Designing a nanobody against a Haematobacter NlpC/P60 protein

The target is an NlpC/P60 domain-containing protein from Haematobacter: MSAWWADYIGVEYGEEPGKFTCWSLVRQVYADQLGIDLPVYGEIEASDLLRVARAMDAGQASDGWIEVMEPREYDVILMRAPRGNGRVVHVGVVAGGGCLHVEQSTATCLVPLQHFSVAGRIKGFRRKSDEQTGNG

The starting nanobody, numbered sequentially along its chain: EVQLVESGGGLVQPGGSLRLSCTASGMRLVIFEMGWYRQAPGNQRELAATIDDYGKTNYADSVKGRFTISRDKNTVYLQMNSLKPEDTAVYYCHLVVWRAGRGLVDYWGQGTQVTVSS

Computed backbone of the complex, before any changes:
């Protein structure tokens, strides 16, 4: 099995042990694949995506996120709601040139970045600083 | 390999306090729940307290208001106040964690004895 993302596919959405929220999936990937411990943004609910998006948009040096125009493996994908005011409410991670993510109505899946379910929702990409990405 | 190292047990008088700790090592923990189960002689192992990666806690009715579970990264603590003789048991650290390729897996510590007697 050569595709690192295969083990994540099919894990259901949830806050229970053994399930992922969109941000906890990203956290698990970074821990497993990069050895990086990403913070839990928002103390009350893991699904508070606005706090995650604000932390990344602020570009705080201590968090080490930079905005990038061309996605690369492991970049965080910031997304807006399928229907909404354009604010970031969802995240995924770049895997094999696609979007690895999980939503409440689906299990963890990988879709091409140009796929209609994600393409119009993407607001941007964020890359963890070189010191912490391990450059694997 | 994942290891759970417990400490803090011992002998204490009724009404006293103890603080248990358990550190998980051997992997990074992201999606997990840690806690303490206890087993008195002749009884089944029973839940005492748990805390997950979001900080959500759960307590057995028999310990509510007297025990407090908390966590700092991979270390979980059980502050045990107002101890009673019926709290005498071996306390086992428990970890439930999601692991790539294995799904949800649980691990148990070796246990630490808590004895409450006058």

All structures here are computed rather than measured, so every effect on binding is a prediction.

What does Y54R do in the nanobody's CDR2 loop, where Tyr54 only grazes the target's Glu15, Thr21, Ser24 and Val40? The variant ranks higher than the start and becomes the incumbent, the design to beat. Arg54 forms a salt bridge with Glu15, hydrogen-bonds to the backbone of Ile44, and packs against both and Val40. A long, positive side chain probably suits this acidic patch. Elsewhere, the binder gains contacts with the target's Pro17 and Gln28 but loses a hydrogen bond to Gly35.

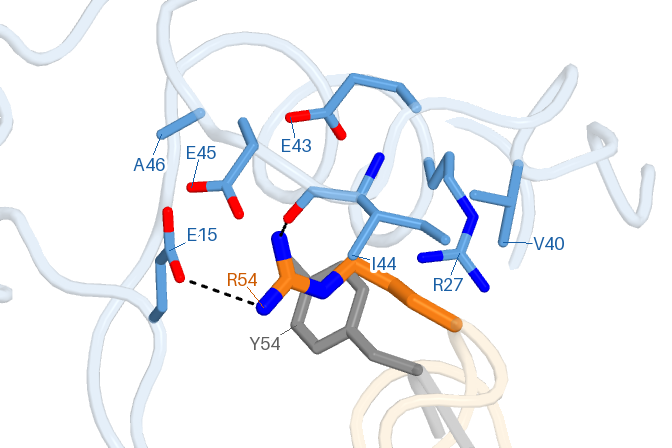
Y54R near the target's Glu15, Val40 and Ile44, with the old side chain gray, the new one orange and target residues blue. Throughout, dashed lines are the polar contacts of just the one model drawn; the text counts only contacts that most of the models share.

How does G101K fare in CDR3, where Gly101 just brushes the target's Asp7? Predicted affinity is essentially unchanged, and the incumbent stays. Lys101 makes a salt bridge with Asp7, but the binder's Val96 loses contact with the target's Pro17. These may cancel out, or the charge pair may add little once the cost of shedding water is paid.

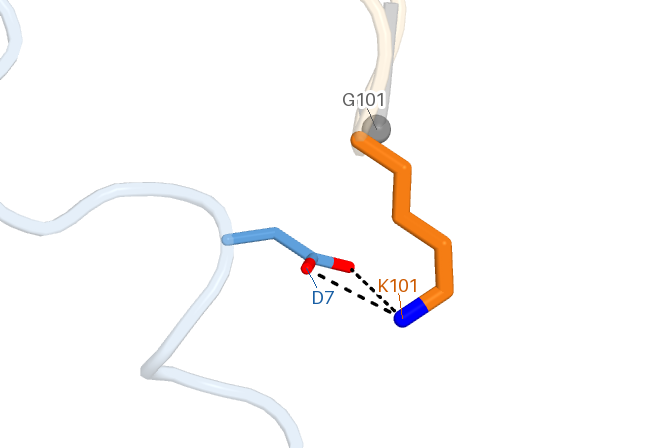
G101K beside the target's Asp7.

In CDR1, Val30 packs against the target's Arg27, Gln28 and Ala31, and its backbone hydrogen-bonds to Arg27. What happens with V30E? It ranks far lower, and no reliable binding arrangement emerges. Despite the nearby arginine, a longer, charged side chain probably fits poorly where a compact nonpolar one sat.

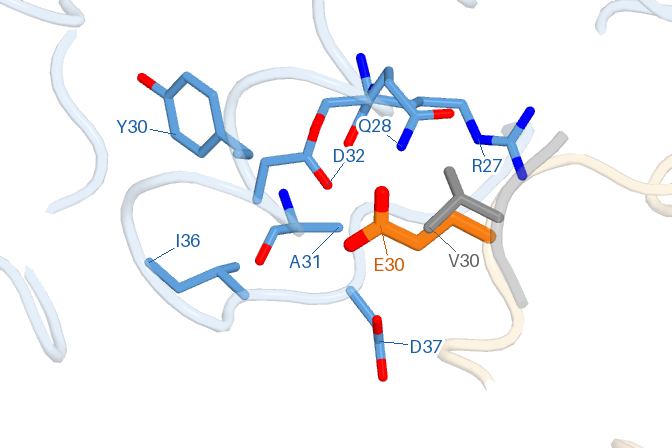
V30E laid onto the earlier design's pose, near the target's Arg27, Gln28 and Ala31.

What about A100Y, at a CDR3 alanine that lies only lightly against the target's Asp7 and Asp32? Predicted affinity increases, and this variant is the new incumbent. Tyr100 packs against Asp7, Tyr8 and Asp32 and hydrogen-bonds to the backbone of Trp4. The ring seems to cover surface that alanine cannot reach, while offering a polar tip.

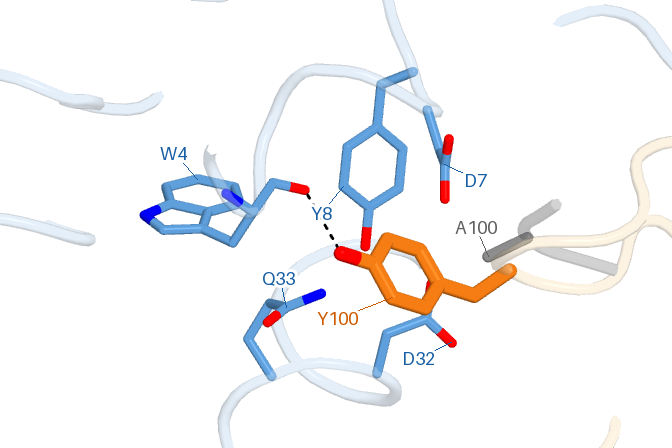
A100Y among the target's Trp4, Asp7, Tyr8 and Asp32.

What follows from R54H+Y100A, which replaces both the arginine paired with the target's Glu15 and the tyrosine lying against its Asp7, Tyr8 and Asp32? The pair ranks far lower. His54 merely skims Gly42 and Glu43, and Ala100 retains only Asp7. Histidine is shorter than arginine and mostly uncharged, which could explain the missing salt bridge, but the loss cannot be divided between the substitutions.

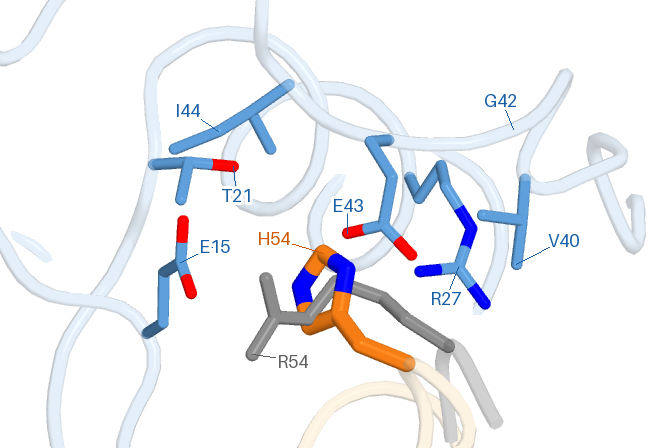
R54H near the target's Glu15, Gly42 and Glu43.

In CDR2, Lys56 pairs with the target's Glu15 and touches Ile44, while CDR3's Trp98 spans its Asp7, Tyr8, Val11, Gly18, Phe20 and Gln28. How does K56R+W98F compare? Predicted affinity decreases sharply. The smaller Phe98 keeps only Tyr8, Phe20 and Gln28. Arg56 holds on to Glu15, but the binder's Arg54 gives up that partner for the target's Asp48. Reduced aromatic packing and the rearranged charge pairs are both plausible causes, and this variant does not separate them.

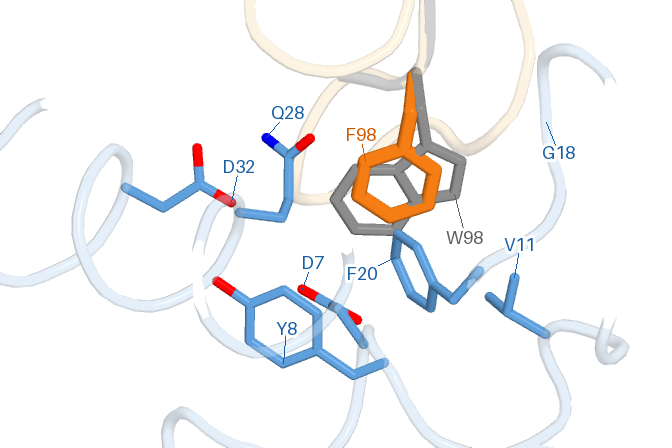
W98F among the target's Tyr8, Val11, Phe20 and Gln28.

What is the effect of L104N, where CDR3's Leu104 rests on the target's Pro17 and Gly18? This variant falls far below the incumbent and has no dependable placement on the target. Proline and glycine offer no side-chain partner for a polar amide, so leucine's hydrophobic cover is probably what matters here.

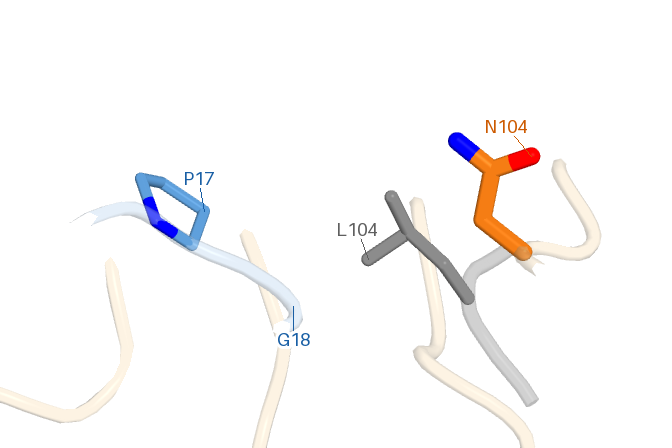
L104N beside the target's Pro17 and Gly18.

How does V30I do, adding one carbon to the valine set against the target's Arg27, Gln28 and Ala31? It ranks lower. Ile30 touches the same residues, while the binder's Arg54 loses the target's Val40 and its Tyr100 gains packing on Trp4. These contacts do not clearly explain the drop, though the site may have little room beyond valine.

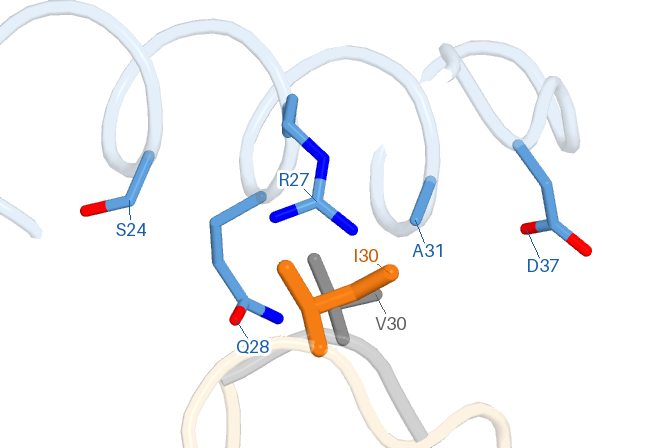
V30I against the target's Arg27, Gln28 and Ala31.

What does R54N make of the position where arginine engages the target's Glu15, Val40 and Ile44? A large decrease in predicted affinity follows. Asn54 hardly reaches Val40 and Ile44, and both the salt bridge and the hydrogen bond disappear. Taken with tyrosine and histidine, this suggests that the site rewards length combined with positive charge.

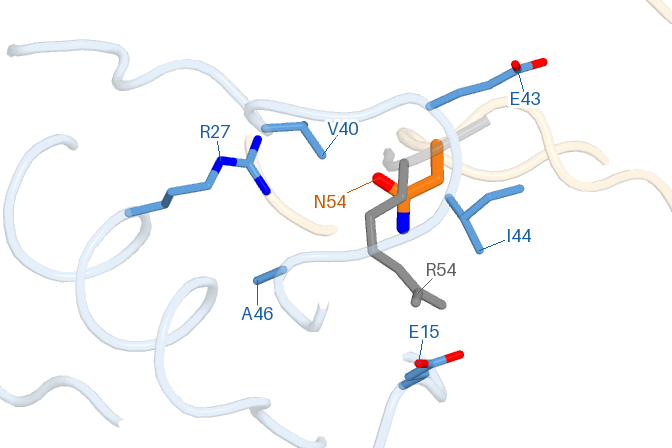
R54N near the target's Glu15, Val40 and Ile44.

CDR2's Asp53 forms a salt bridge with the target's Arg27. Where does D53Q rank? Far lower than the incumbent. The nanobody adopts a different pose, with Gln53 only glancing off Lys19, Arg27 and Gln28. Glutamine is polar but neutral, so the charge pair may be what holds the binder in position.

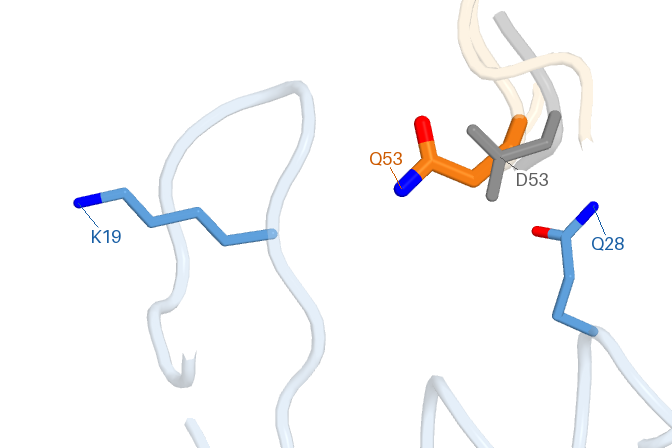
D53Q near the target's Lys19 and Gln28, with the old binder laid onto the new pose.

What comes of K56Y+L104N, replacing the lysine at the target's Glu15 and Ile44 along with the leucine on its Pro17 and Gly18? Predicted affinity decreases steeply, and the complex cannot be modelled with confidence. L104N does this on its own, so the result says little about tyrosine at position 56.

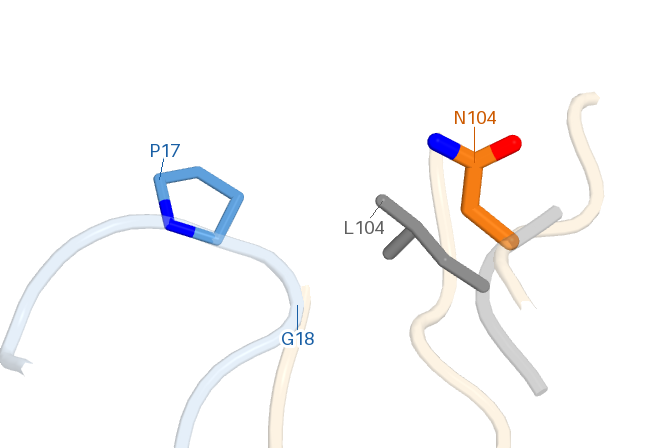
L104N, from the paired substitution, beside the target's Pro17 and Gly18.

And D53A, which trims the aspartate paired with the target's Arg27 to a methyl group? It ranks far lower, with no convincing bound arrangement. Since both a longer polar residue and a small nonpolar one fare poorly, the negative charge they both lack is the likeliest explanation.

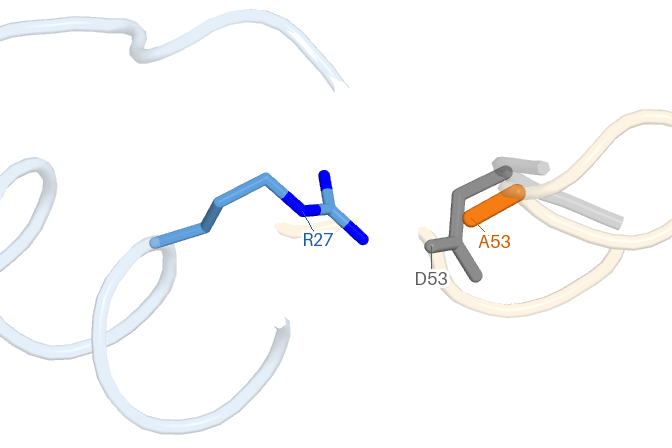
D53A laid onto the earlier design's pose, beside the target's Arg27.

In CDR3, Val97 has no consistent target contact, and the backbone of Gly101 now hydrogen-bonds to the target's Asp7. What does V97I+G101K bring? The pair ranks higher and takes over as the incumbent. Lys101 forms a salt bridge with Asp7, while Ile97 still makes no lasting contact. G101K alone was neutral before Tyr100 arrived, so Ile97 may help shape the loop, or the lysine may work better beside tyrosine. Neither substitution can be given the credit.

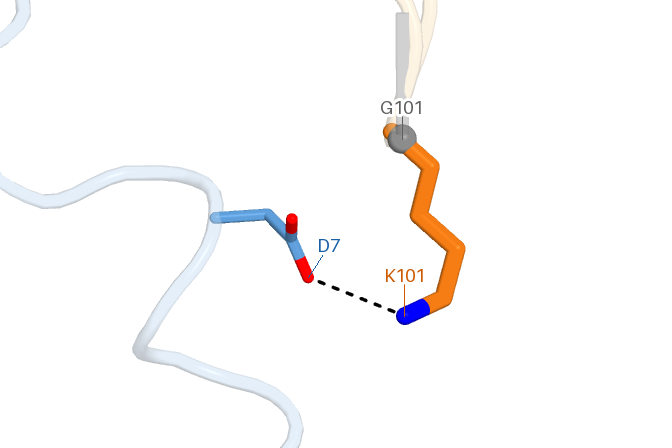
G101K, from the paired substitution, beside the target's Asp7.

How does F32W+E33I perform in CDR1, where Phe32 makes no regular target contact and Glu33 packs against the target's Pro17? Predicted affinity decreases, so the incumbent is kept. Ile33 still touches Pro17, and Trp32 gains no steady partner. The contacts leave the drop unexplained.

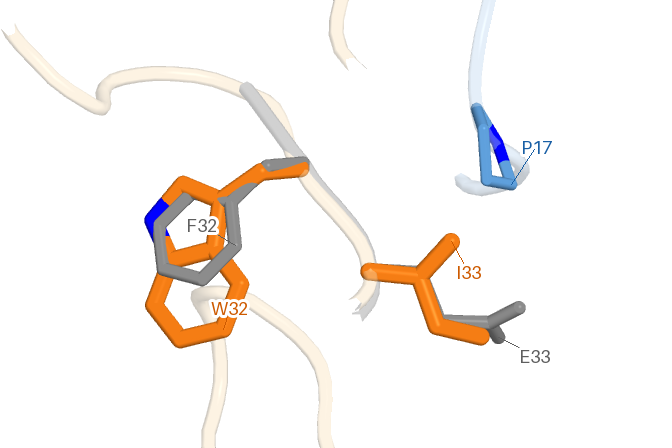
F32W+E33I near the target's Pro17.

What happens with R28I, where CDR1's Arg28 lies along the target's Ala31, Gly35 and Asp37 and makes a salt bridge with that aspartate? The variant ranks far lower and finds no well-defined position on the target. Isoleucine has neither arginine's reach nor its charge, which probably removes an anchor.

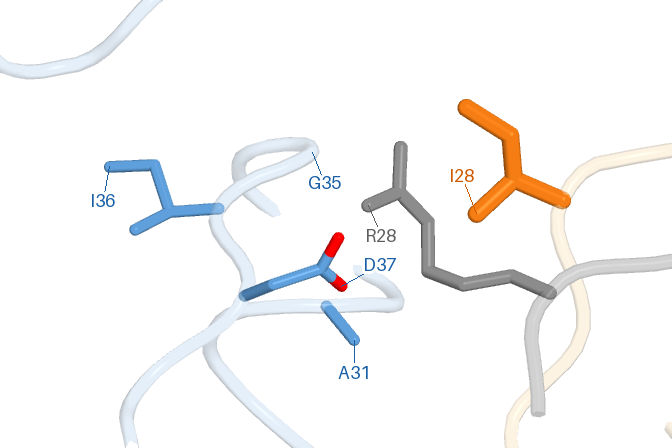
R28I laid onto the earlier design's pose, near the target's Ala31, Gly35 and Asp37.

The best design overall carries Y54R+V97I+A100Y+G101K. It ranks far higher than the start, and its interface is predicted with confidence.

Its sequence is: EVQLVESGGGLVQPGGSLRLSCTASGMRLVIFEMGWYRQAPGNQRELAATIDDRGKTNYADSVKGRFTISRDKNTVYLQMNSLKPEDTAVYYCHLVIWRYKRGLVDYWGQGTQVTVSS

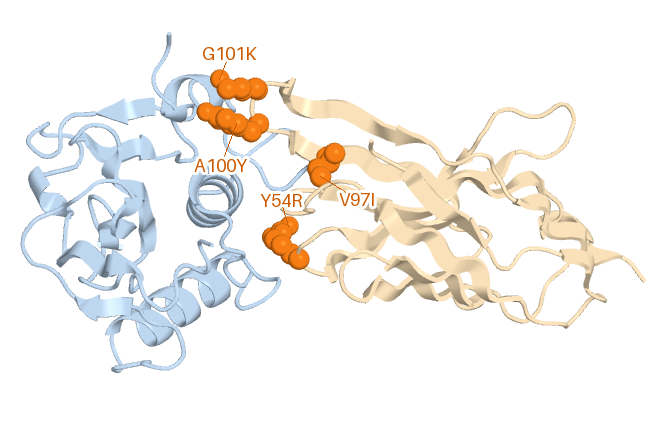
The final complex, with the target pale blue, the binder pale orange and the side chains that differ from the start as orange spheres.

Against this target, the predictions favor well-placed charge pairs: the binder's Arg28 with the target's Asp37, its Asp53 with Arg27, and its Arg54 with Glu15. The neutral replacements tried at these positions all rank lower, mostly by a wide margin. The binder's Lys101 also pairs with the target's Asp7, but its benefit appears only in a design that has Ile97 and Tyr100 as well.

The predictions also favor nonpolar and aromatic side chains sized to their sites: compact Val30 against the target's Arg27 and Gln28, Leu104 over its Pro17 and Gly18, and Tyr100 by its Trp4, Tyr8 and Asp32. The binder's broad Trp98, on the target's Tyr8, Val11 and Phe20, looks worth keeping, although it was changed only together with Lys56. The modelled results argue against extra bulk or negative charge at position 30, a polar amide at 104, and any loss of charge at 28, 53 or 54.